# Tuning an antibody Fv against a BON domain-containing protein

The target is a BON domain-containing protein from a Gemmataceae bacterium, possibly a single domain of it: MTLDTHECRIDPGCQEILDELEARVRNSLGGRLQDFRILRQDGCLILQGRATSYYVKQLAQHHVQACSELPVLANDIEVV

The starting binder is this antibody Fv: VH: EVQLLESGGGLVQPGGSLRLSCAASGFTLSNFQMNWVRQAPGKGLEWVSSIRIFRGSTYYADSVKGRFTISRDNSKNTLYLQMNSLRAEDTAVYYCAGINYLLGMFVWGQGTTVTVSS VL: DIQMTQSPSSLSASVGDRVTITCRSSQRIQDFLNWYQQKPGKAPKLLIFVASGLQSGVPSRFRGSGSETDFTLTISGLQPEDSATYYCQQTFTKLLTFGGGTKVEIK

Backbone model:
Amino acid sequence: MTLDTHECRIDPGCQEILDELEARVRNSLGGRLQDFRILRQDGCLILQGRATSYYVKQLAQHHVQACSELPVLANDIEVV
Amino acid sequence: EVQLLESGGGLVQPGGSLRLSCAASGFTLSNFQMNWVRQAPGKGLEWVSSIRIFRGSTYYADSVKGRFTISRDNSKNTLYLQMNSLRAEDTAVYYCAGINYLLGMFVWGQGTTVTVSS
Amino acid sequence: DIQMTQSPSSLSASVGDRVTITCRSSQRIQDFLNWYQQKPGKAPKLLIFVASGLQSGVPSRFRGSGSETDFTLTISGLQPEDSATYYCQQTFTKLLTFGGGTKVEIK
């Protein structure tokens, strides 16, 4: 067994947690954030969607980082 | 009404133990990132520990790692800080604080005082 | 570890003045910075989150700005009730480090 570095580990419960987090962000931000997605890539998270303001984009990232054990690699939410 | 209420502080000898409690009302504690923050007399704020929302991963300042344990009991809506091997340097007011960015809620308790002295 | 350096450590200003407090991080932290106000004997109160977001109920004379390593809290039109100690806090890493604080006194 080797020690993992910068790994965002895949775990069946982890995906279920990310799906719940995605749903909570969508429900809380409503129409201010459209098509919100949390993608897993190489053990990290990528955020996607369309936000009505920079603050909405950043609130989503801050909450995801406050909840998730996986690091956010990129915030690709577009401000429209 | 949203409130956090700390308890369990007191006077304890070096090497002793205390358990702090922080009861949440008006919101569900498990939906918040919960923190302990302390302030020594006449000093600034020092982050001590946090517990995350879903999996409850815990993090500690180096000054307390291995001696303090943060935990929560969701059925009692209560956060805890188990403090072992206490030192004089741990003397402080201990605040609990909860953060939820989506709700725009940042809640602080009024603090409980821990004094570590012979 | 990310170190947060606040300056000045204290200042004295008159009612109506524009006051500027700075916070510098040892690493780039995007906009993961909160500002708190603490009055003697009281718990801290959040003023600014996400570097520039004004918390509900906080007067608009408080403004946060900056990103990455250099952040500023500005109070435009200082009021007597703004006498307090102000703290920044980085929230970028799991070790939610506070700055050393800035005490603001009214002349």

The site is mostly helical. One part runs from I17 to L29 and another from Y54 to C67, with the acidic D11 and E69 in loops. Binder residues always carry VH or VL here, and residues without a prefix belong to the target. Numbering is sequential along each chain.

At the start, VH CDR-H2 lies over I17, C67 and E69. In CDR-H3, VH Y101 rests against H62, H63 and A66, while VH L102 meets V25, S28, L29 and H63. VL covers the stretch from Y54 to Q65.

Every structure and outcome below is a computed prediction, and none comes from an experiment. Each variant is built on, and compared with, the best design so far, called the baseline.

## 1. VH Y59D, VH Y101R, VL D31E and VL G53S

What happens when VH Y59D, VH Y101R, VL D31E and VL G53S arrive together? The result is a large predicted loss, and the starting design remains the baseline.

Beforehand, VH Y101 lies against H62, H63 and A66, and VL D31 hydrogen-bonds to Y54 and Q58. VH Y59 only grazes E69, as VL G53 does Y55. The variant cannot be placed reliably on the target. Trading a well-packed ring for a flexible, charged arginine is a plausible cause, but no single mutation can be blamed.

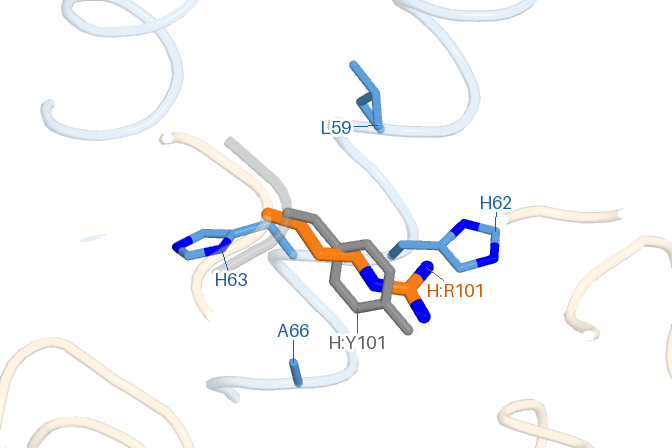
VH Y101R is laid onto the earlier design's pose beside L59, H62, H63 and A66, with the old side chain gray, the new one orange and the target's residues blue. Dashes in these pictures mark polar contacts in a single prediction; the discussion ignores those that don't recur across predictions.

## 2. VH Q33L

Does VH Q33L, which makes a CDR-H1 side chain nonpolar, change anything? It brings a predicted gain and becomes part of the baseline.

Glutamine and leucine alike only brush A66, so the differences lie elsewhere. VH R52 now leans on A66 and VH Y59 hydrogen-bonds to E69, while VH S57 loses its packing against E69. The leucine may act indirectly, by settling neighboring CDR-H2.

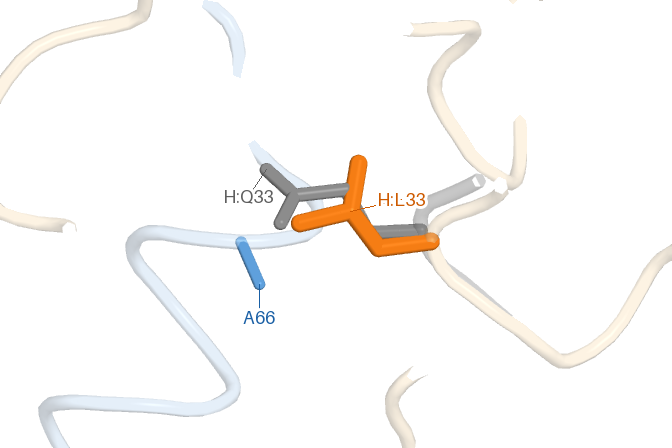
VH Q33L is shown next to A66.

## 3. VL F32N

How does CDR-L1 take VL F32N? A predicted loss follows, so the phenylalanine stays.

Its ring spreads across Q61, H62 and Q65. Asparagine hydrogen-bonds to H62 and Q65 but packs only against H62. The new bonds apparently do not repay the lost ring surface.

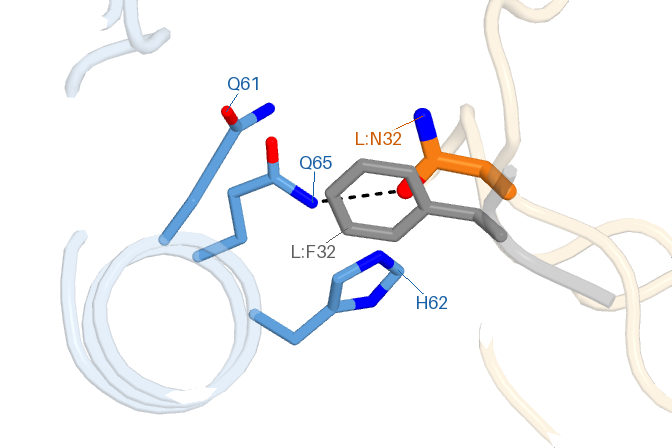
VL F32N appears with Q61, H62 and Q65.

## 4. VH R52K

What comes of VH R52K, one positive side chain for another in CDR-H2? The prediction is essentially level, and the baseline holds.

Arginine hydrogen-bonds to the backbone of Q65 and A66 and rests against A66. Lysine bonds to the backbone of Q65 and S68, and VH N100 picks up contact with H63. Either donor seems to suit this end of the helix.

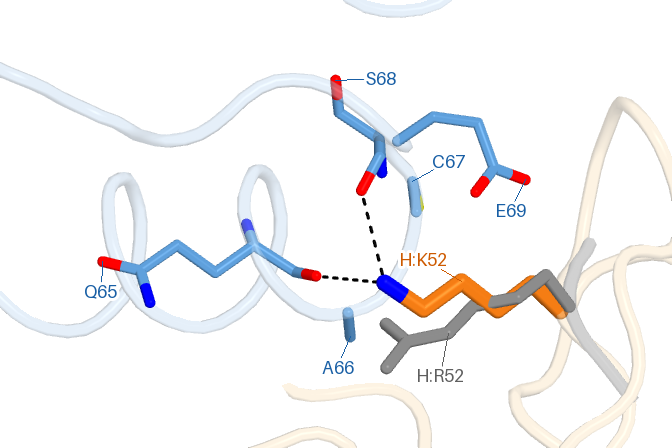
VH R52K is drawn beside Q65 through E69.

## 5. VH N31D

Does adding a negative charge to CDR-H1 with VH N31D matter? There is no clear predicted gain or loss, and the mutation is set aside.

A hydrogen bond to R24 becomes a salt bridge. The charges match, but the cost of pulling them out of water may cancel the benefit.

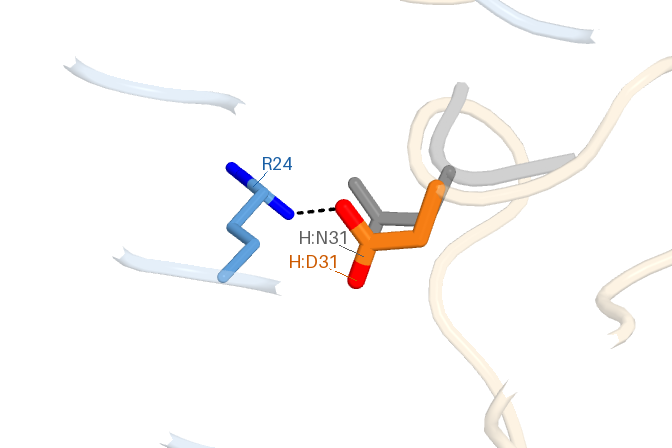
VH N31D faces R24.

## 6. VH F54I

What does VH F54I do to CDR-H2? The variant comes out about even, leaving the baseline as it is.

Both side chains nestle among I17, E20, L21 and R24, although only phenylalanine also reaches C67. This patch seems to need hydrophobic bulk more than an aromatic ring.

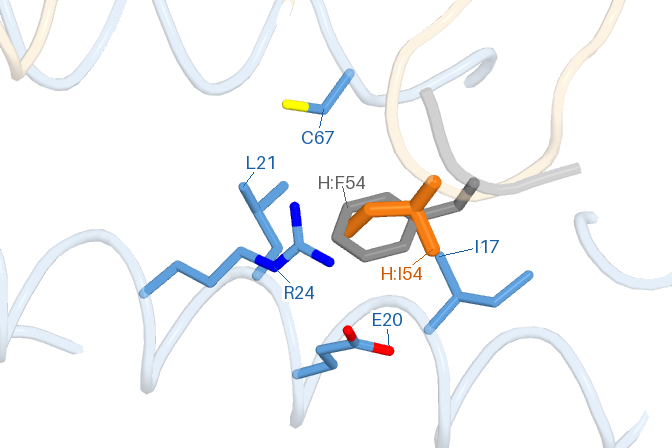
VH F54I is shown with I17, E20, L21, R24 and C67.

## 7. VL F92V

And a similar swap in CDR-L3, VL F92V? This one gives a predicted loss and is dropped.

Either side chain only skims Q65, so the direct contacts do not explain it. Elsewhere, VH R52 gains a bond to the S68 backbone but stops packing against A66, and VL V50 leaves Q58. The ring may help hold the surrounding loops in place.

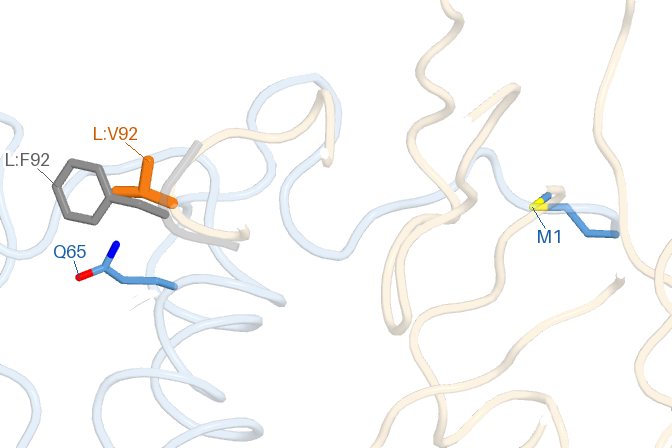
VL F92V appears with M1 and Q65.

## 8. VL Q30Y

How does a larger CDR-L1 side chain fare in VL Q30Y? It produces a predicted loss, and the baseline keeps its glutamine.

VL Q30 hydrogen-bonds to Q61, whereas tyrosine finds no lasting partner on the target. The rigid ring probably cannot put its hydroxyl where the flexible amide reaches.

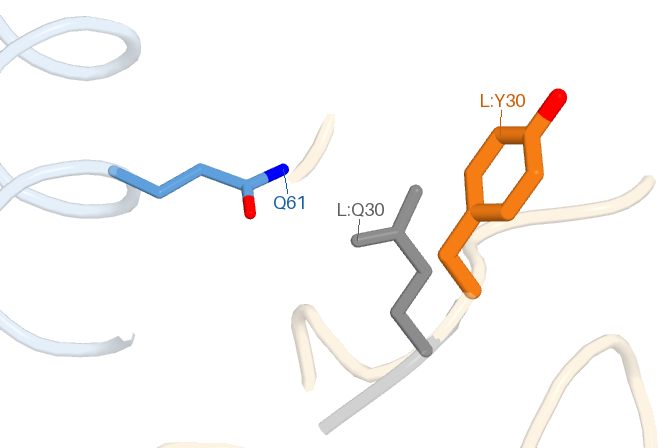
VL Q30Y is drawn near Q61.

## 9. VL F32E

What if CDR-L1 gains an acid through VL F32E? The predicted loss is large, and the variant is discarded.

The ring that covers Q61, H62 and Q65 is gone, and the modelled complex is too uncertain to show new contacts. Glutamate likely gives up packing while bringing a charge that is costly to bury.

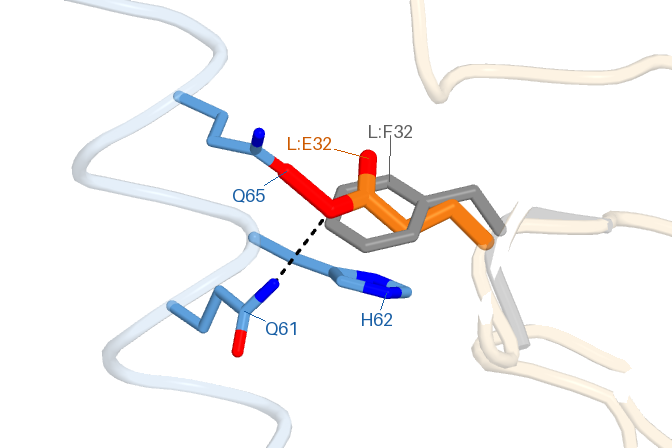
VL F32E is shown beside Q61, H62 and Q65.

## 10. VH G104E

What about an acid in CDR-H3, VH G104E? Here the answer is a predicted gain, and the mutation joins VH Q33L in the baseline.

Glycine has no consistent contact with the target. Glutamate forms a salt bridge with the target's R32, hydrogen-bonds to Y55 and lies along Y55 and L59. VL D31 also gains a backbone hydrogen bond to H62. The benefit plausibly comes from giving an idle position a side chain that complements its surroundings.

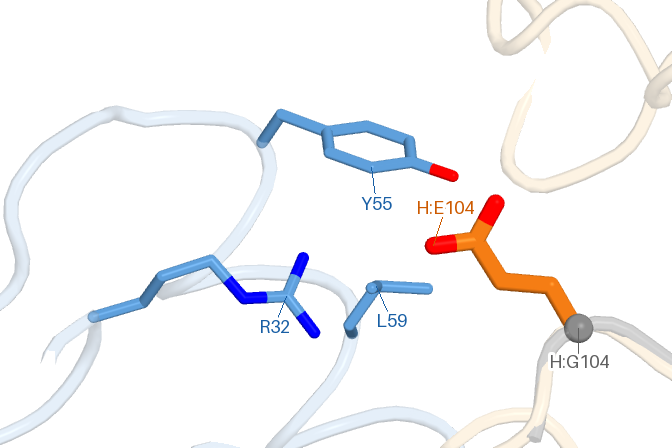
VH G104E appears with the target's R32, Y55 and L59.

## 11. VH I53L, VH F54W, VH R55Y and VL F32L

How do VH I53L, VH F54W and VH R55Y in CDR-H2 combine with VL F32L? Together they cause a large predicted loss, and none is kept.

VH L53 adds A66 to the contact with C67, but VH W54 loses I17 and C67. VH Y55 still touches I17 but cannot make the salt bridge to D11. VL L32 holds H62 without Q61 or Q65, and VL D31 loses its bonding to H62. New VH R52 contacts, including a salt bridge to E69, evidently fall short of compensating. The damage cannot be assigned to one mutation.

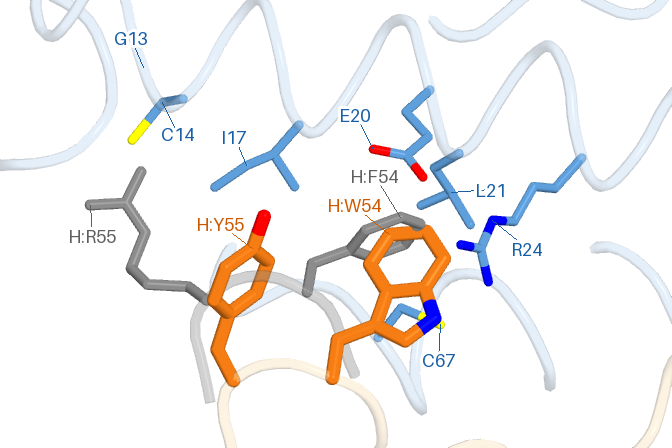
VH F54W and VH R55Y are shown with target residues including I17, E20, L21, R24 and C67.

## 12. VL F32R

What does a positive charge do in CDR-L1, with VL F32R? A large predicted loss leaves the baseline unchanged.

The ring's contact with Q61, H62 and Q65 gives way to a complex with no dependable arrangement. Since asparagine, glutamate and arginine all lose here, the position probably calls for a broad, uncharged surface.

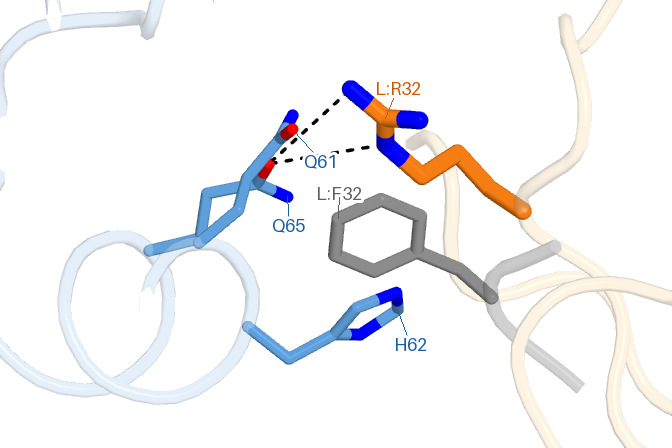
VL F32R is drawn with Q61, H62 and Q65.

## 13. VH R52K

Does VH R52K behave differently now that VH E104 is present? It is again roughly neutral in the prediction and is not adopted.

Lysine keeps the bond to the Q65 backbone and trades that of A66 for S68, this time staying packed against A66. VH S57 moves against E69, while VH Y59 loses its bond to E69 and VL V50 leaves Q58. These shifts appear to balance.

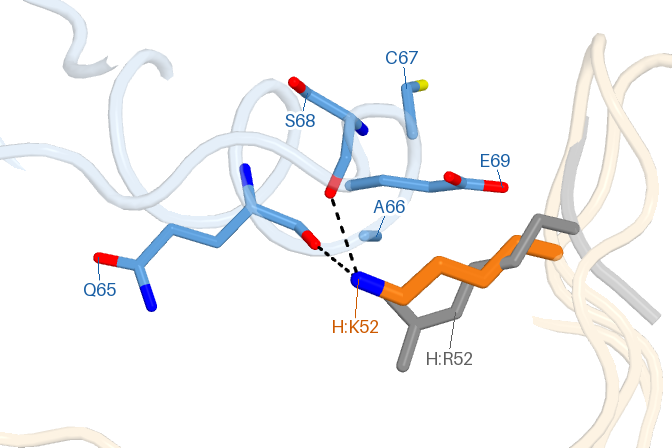
VH R52K appears alongside Q65 through E69.

## 14. VH R52K, VH S57L, VH Y59F and VL F49Y

What if VH R52K comes with VH S57L, VH Y59F and the framework mutation VL F49Y? The set amounts to a predicted loss, so the baseline stands.

VH S57 and VH Y59 hydrogen-bond to E69, but VH L57 merely rests against it and VH F59 loses touch. VH K52 makes its usual backbone bonds and meets A66 and C67, and VH L33 reaches A66. VL Y49 adds a hydrogen bond to Y55, while VH E104 stops packing there. Stripping the hydroxyls from around E69 is a likely cause, though this variant does not isolate it.

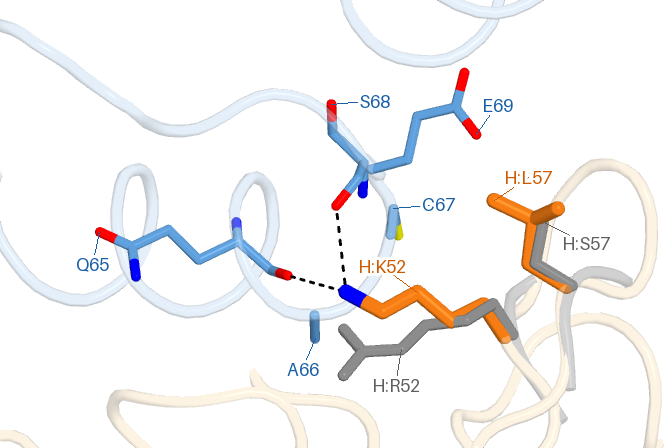
VH R52K and VH S57L are drawn beside Q65 through E69.

## 15. VH S57H

How does CDR-H2 respond to VH S57H alone? The prediction hardly moves, and serine stays.

Histidine lies against E69 in place of serine's hydrogen bond. VH Y59 and VL K94 also close in on E69, and VH L33 on A66, while VL V50 leaves Q58. The added packing may offset the missing bond.

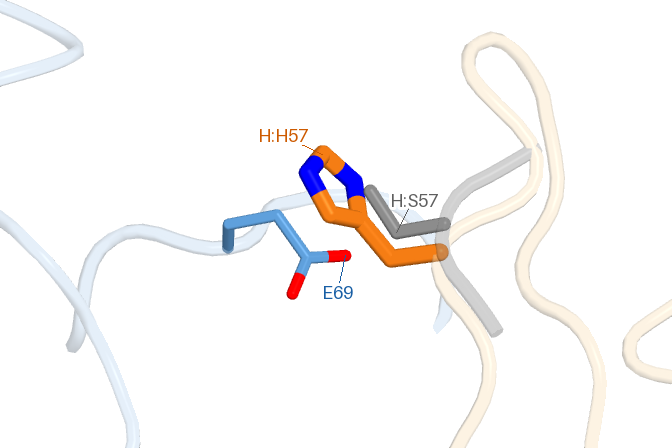
VH S57H is shown next to E69.

## 16. VH N31D, VH R52K, VH I53P and VH N100Q

What do VH N31D, VH R52K, VH I53P and VH N100Q do together? They deliver a predicted gain, and all enter the baseline.

VH D31 turns the hydrogen bond with R24 into a salt bridge, and VH K52 bonds to the backbone of Q65 and S68. VH P53 keeps isoleucine's contact with C67. In CDR-H3, VH Q100 settles against H63, which the shorter asparagine only grazes. Meanwhile, VH E104 loses its packing with Y55 and L59, as VL V50 does with Q58.

VH N31D and VH R52K are each neutral alone. The gain might therefore reflect proline stiffening the loop, glutamine's longer reach, or the combination.

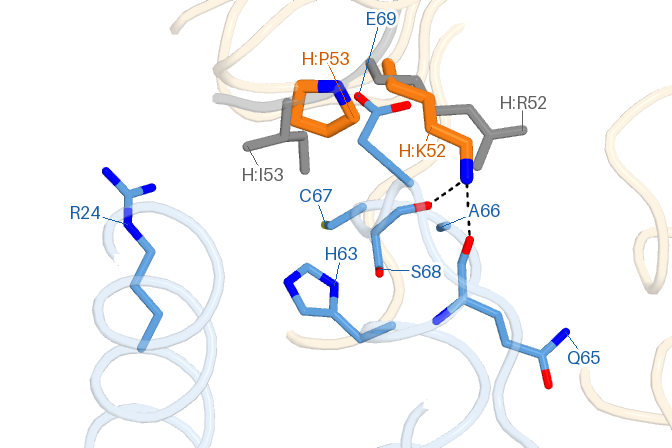
VH R52K and VH I53P appear with R24, H63 and Q65 through E69.

## The best design and what the target wants

Variant 16 is the best overall, with a large predicted gain over the start and a confidently modelled interface. It carries VH N31D, VH Q33L, VH R52K, VH I53P, VH N100Q and VH G104E, with VL unchanged.

Its sequence is: VH: EVQLLESGGGLVQPGGSLRLSCAASGFTLSDFLMNWVRQAPGKGLEWVSSIKPFRGSTYYADSVKGRFTISRDNSKNTLYLQMNSLRAEDTAVYYCAGIQYLLEMFVWGQGTTVTVSS VL: DIQMTQSPSSLSASVGDRVTITCRSSQRIQDFLNWYQQKPGKAPKLLIFVASGLQSGVPSRFRGSGSETDFTLTISGLQPEDSATYYCQQTFTKLLTFGGGTKVEIK

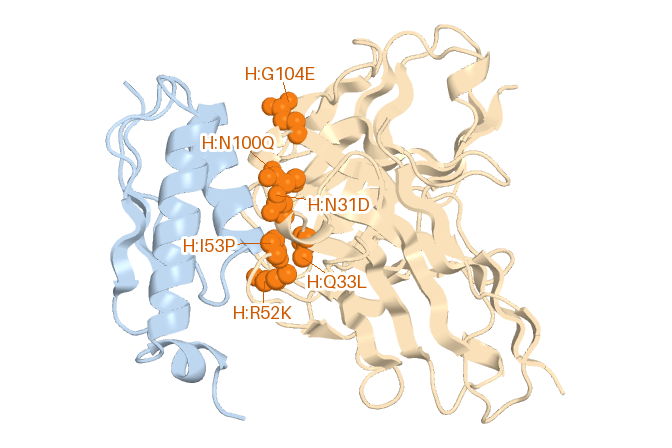
The whole final complex shows the target in pale blue and the binder in pale orange, with side chains that differ from the start as orange spheres.

The predictions favor broad, uncharged side chains across the helices. The clearest case is the ring of VL F32 over Q61, H62 and Q65. VH Y101 and VH L102 cover the surface around H63, although neither is tested alone, and VH position 54 accepts phenylalanine or isoleucine beside R24.

Around this core, they favor well-placed polar partners: VL Q30 for Q61, VL D31 for Q58 and H62, VH R55 for D11, hydroxyls near E69, and arginine or lysine at VH position 52 for the backbone near Q65. Glutamate is favored at VH position 104, though its hydrogen bond to Y55 is all that persists in the final model. VH L33 and VL F92 seem to matter despite little side-chain contact.

The predictions argue against a polar or charged side chain at VL position 32, tyrosine at VL position 30, valine at VL position 92 and, less certainly, nonpolar surroundings for E69.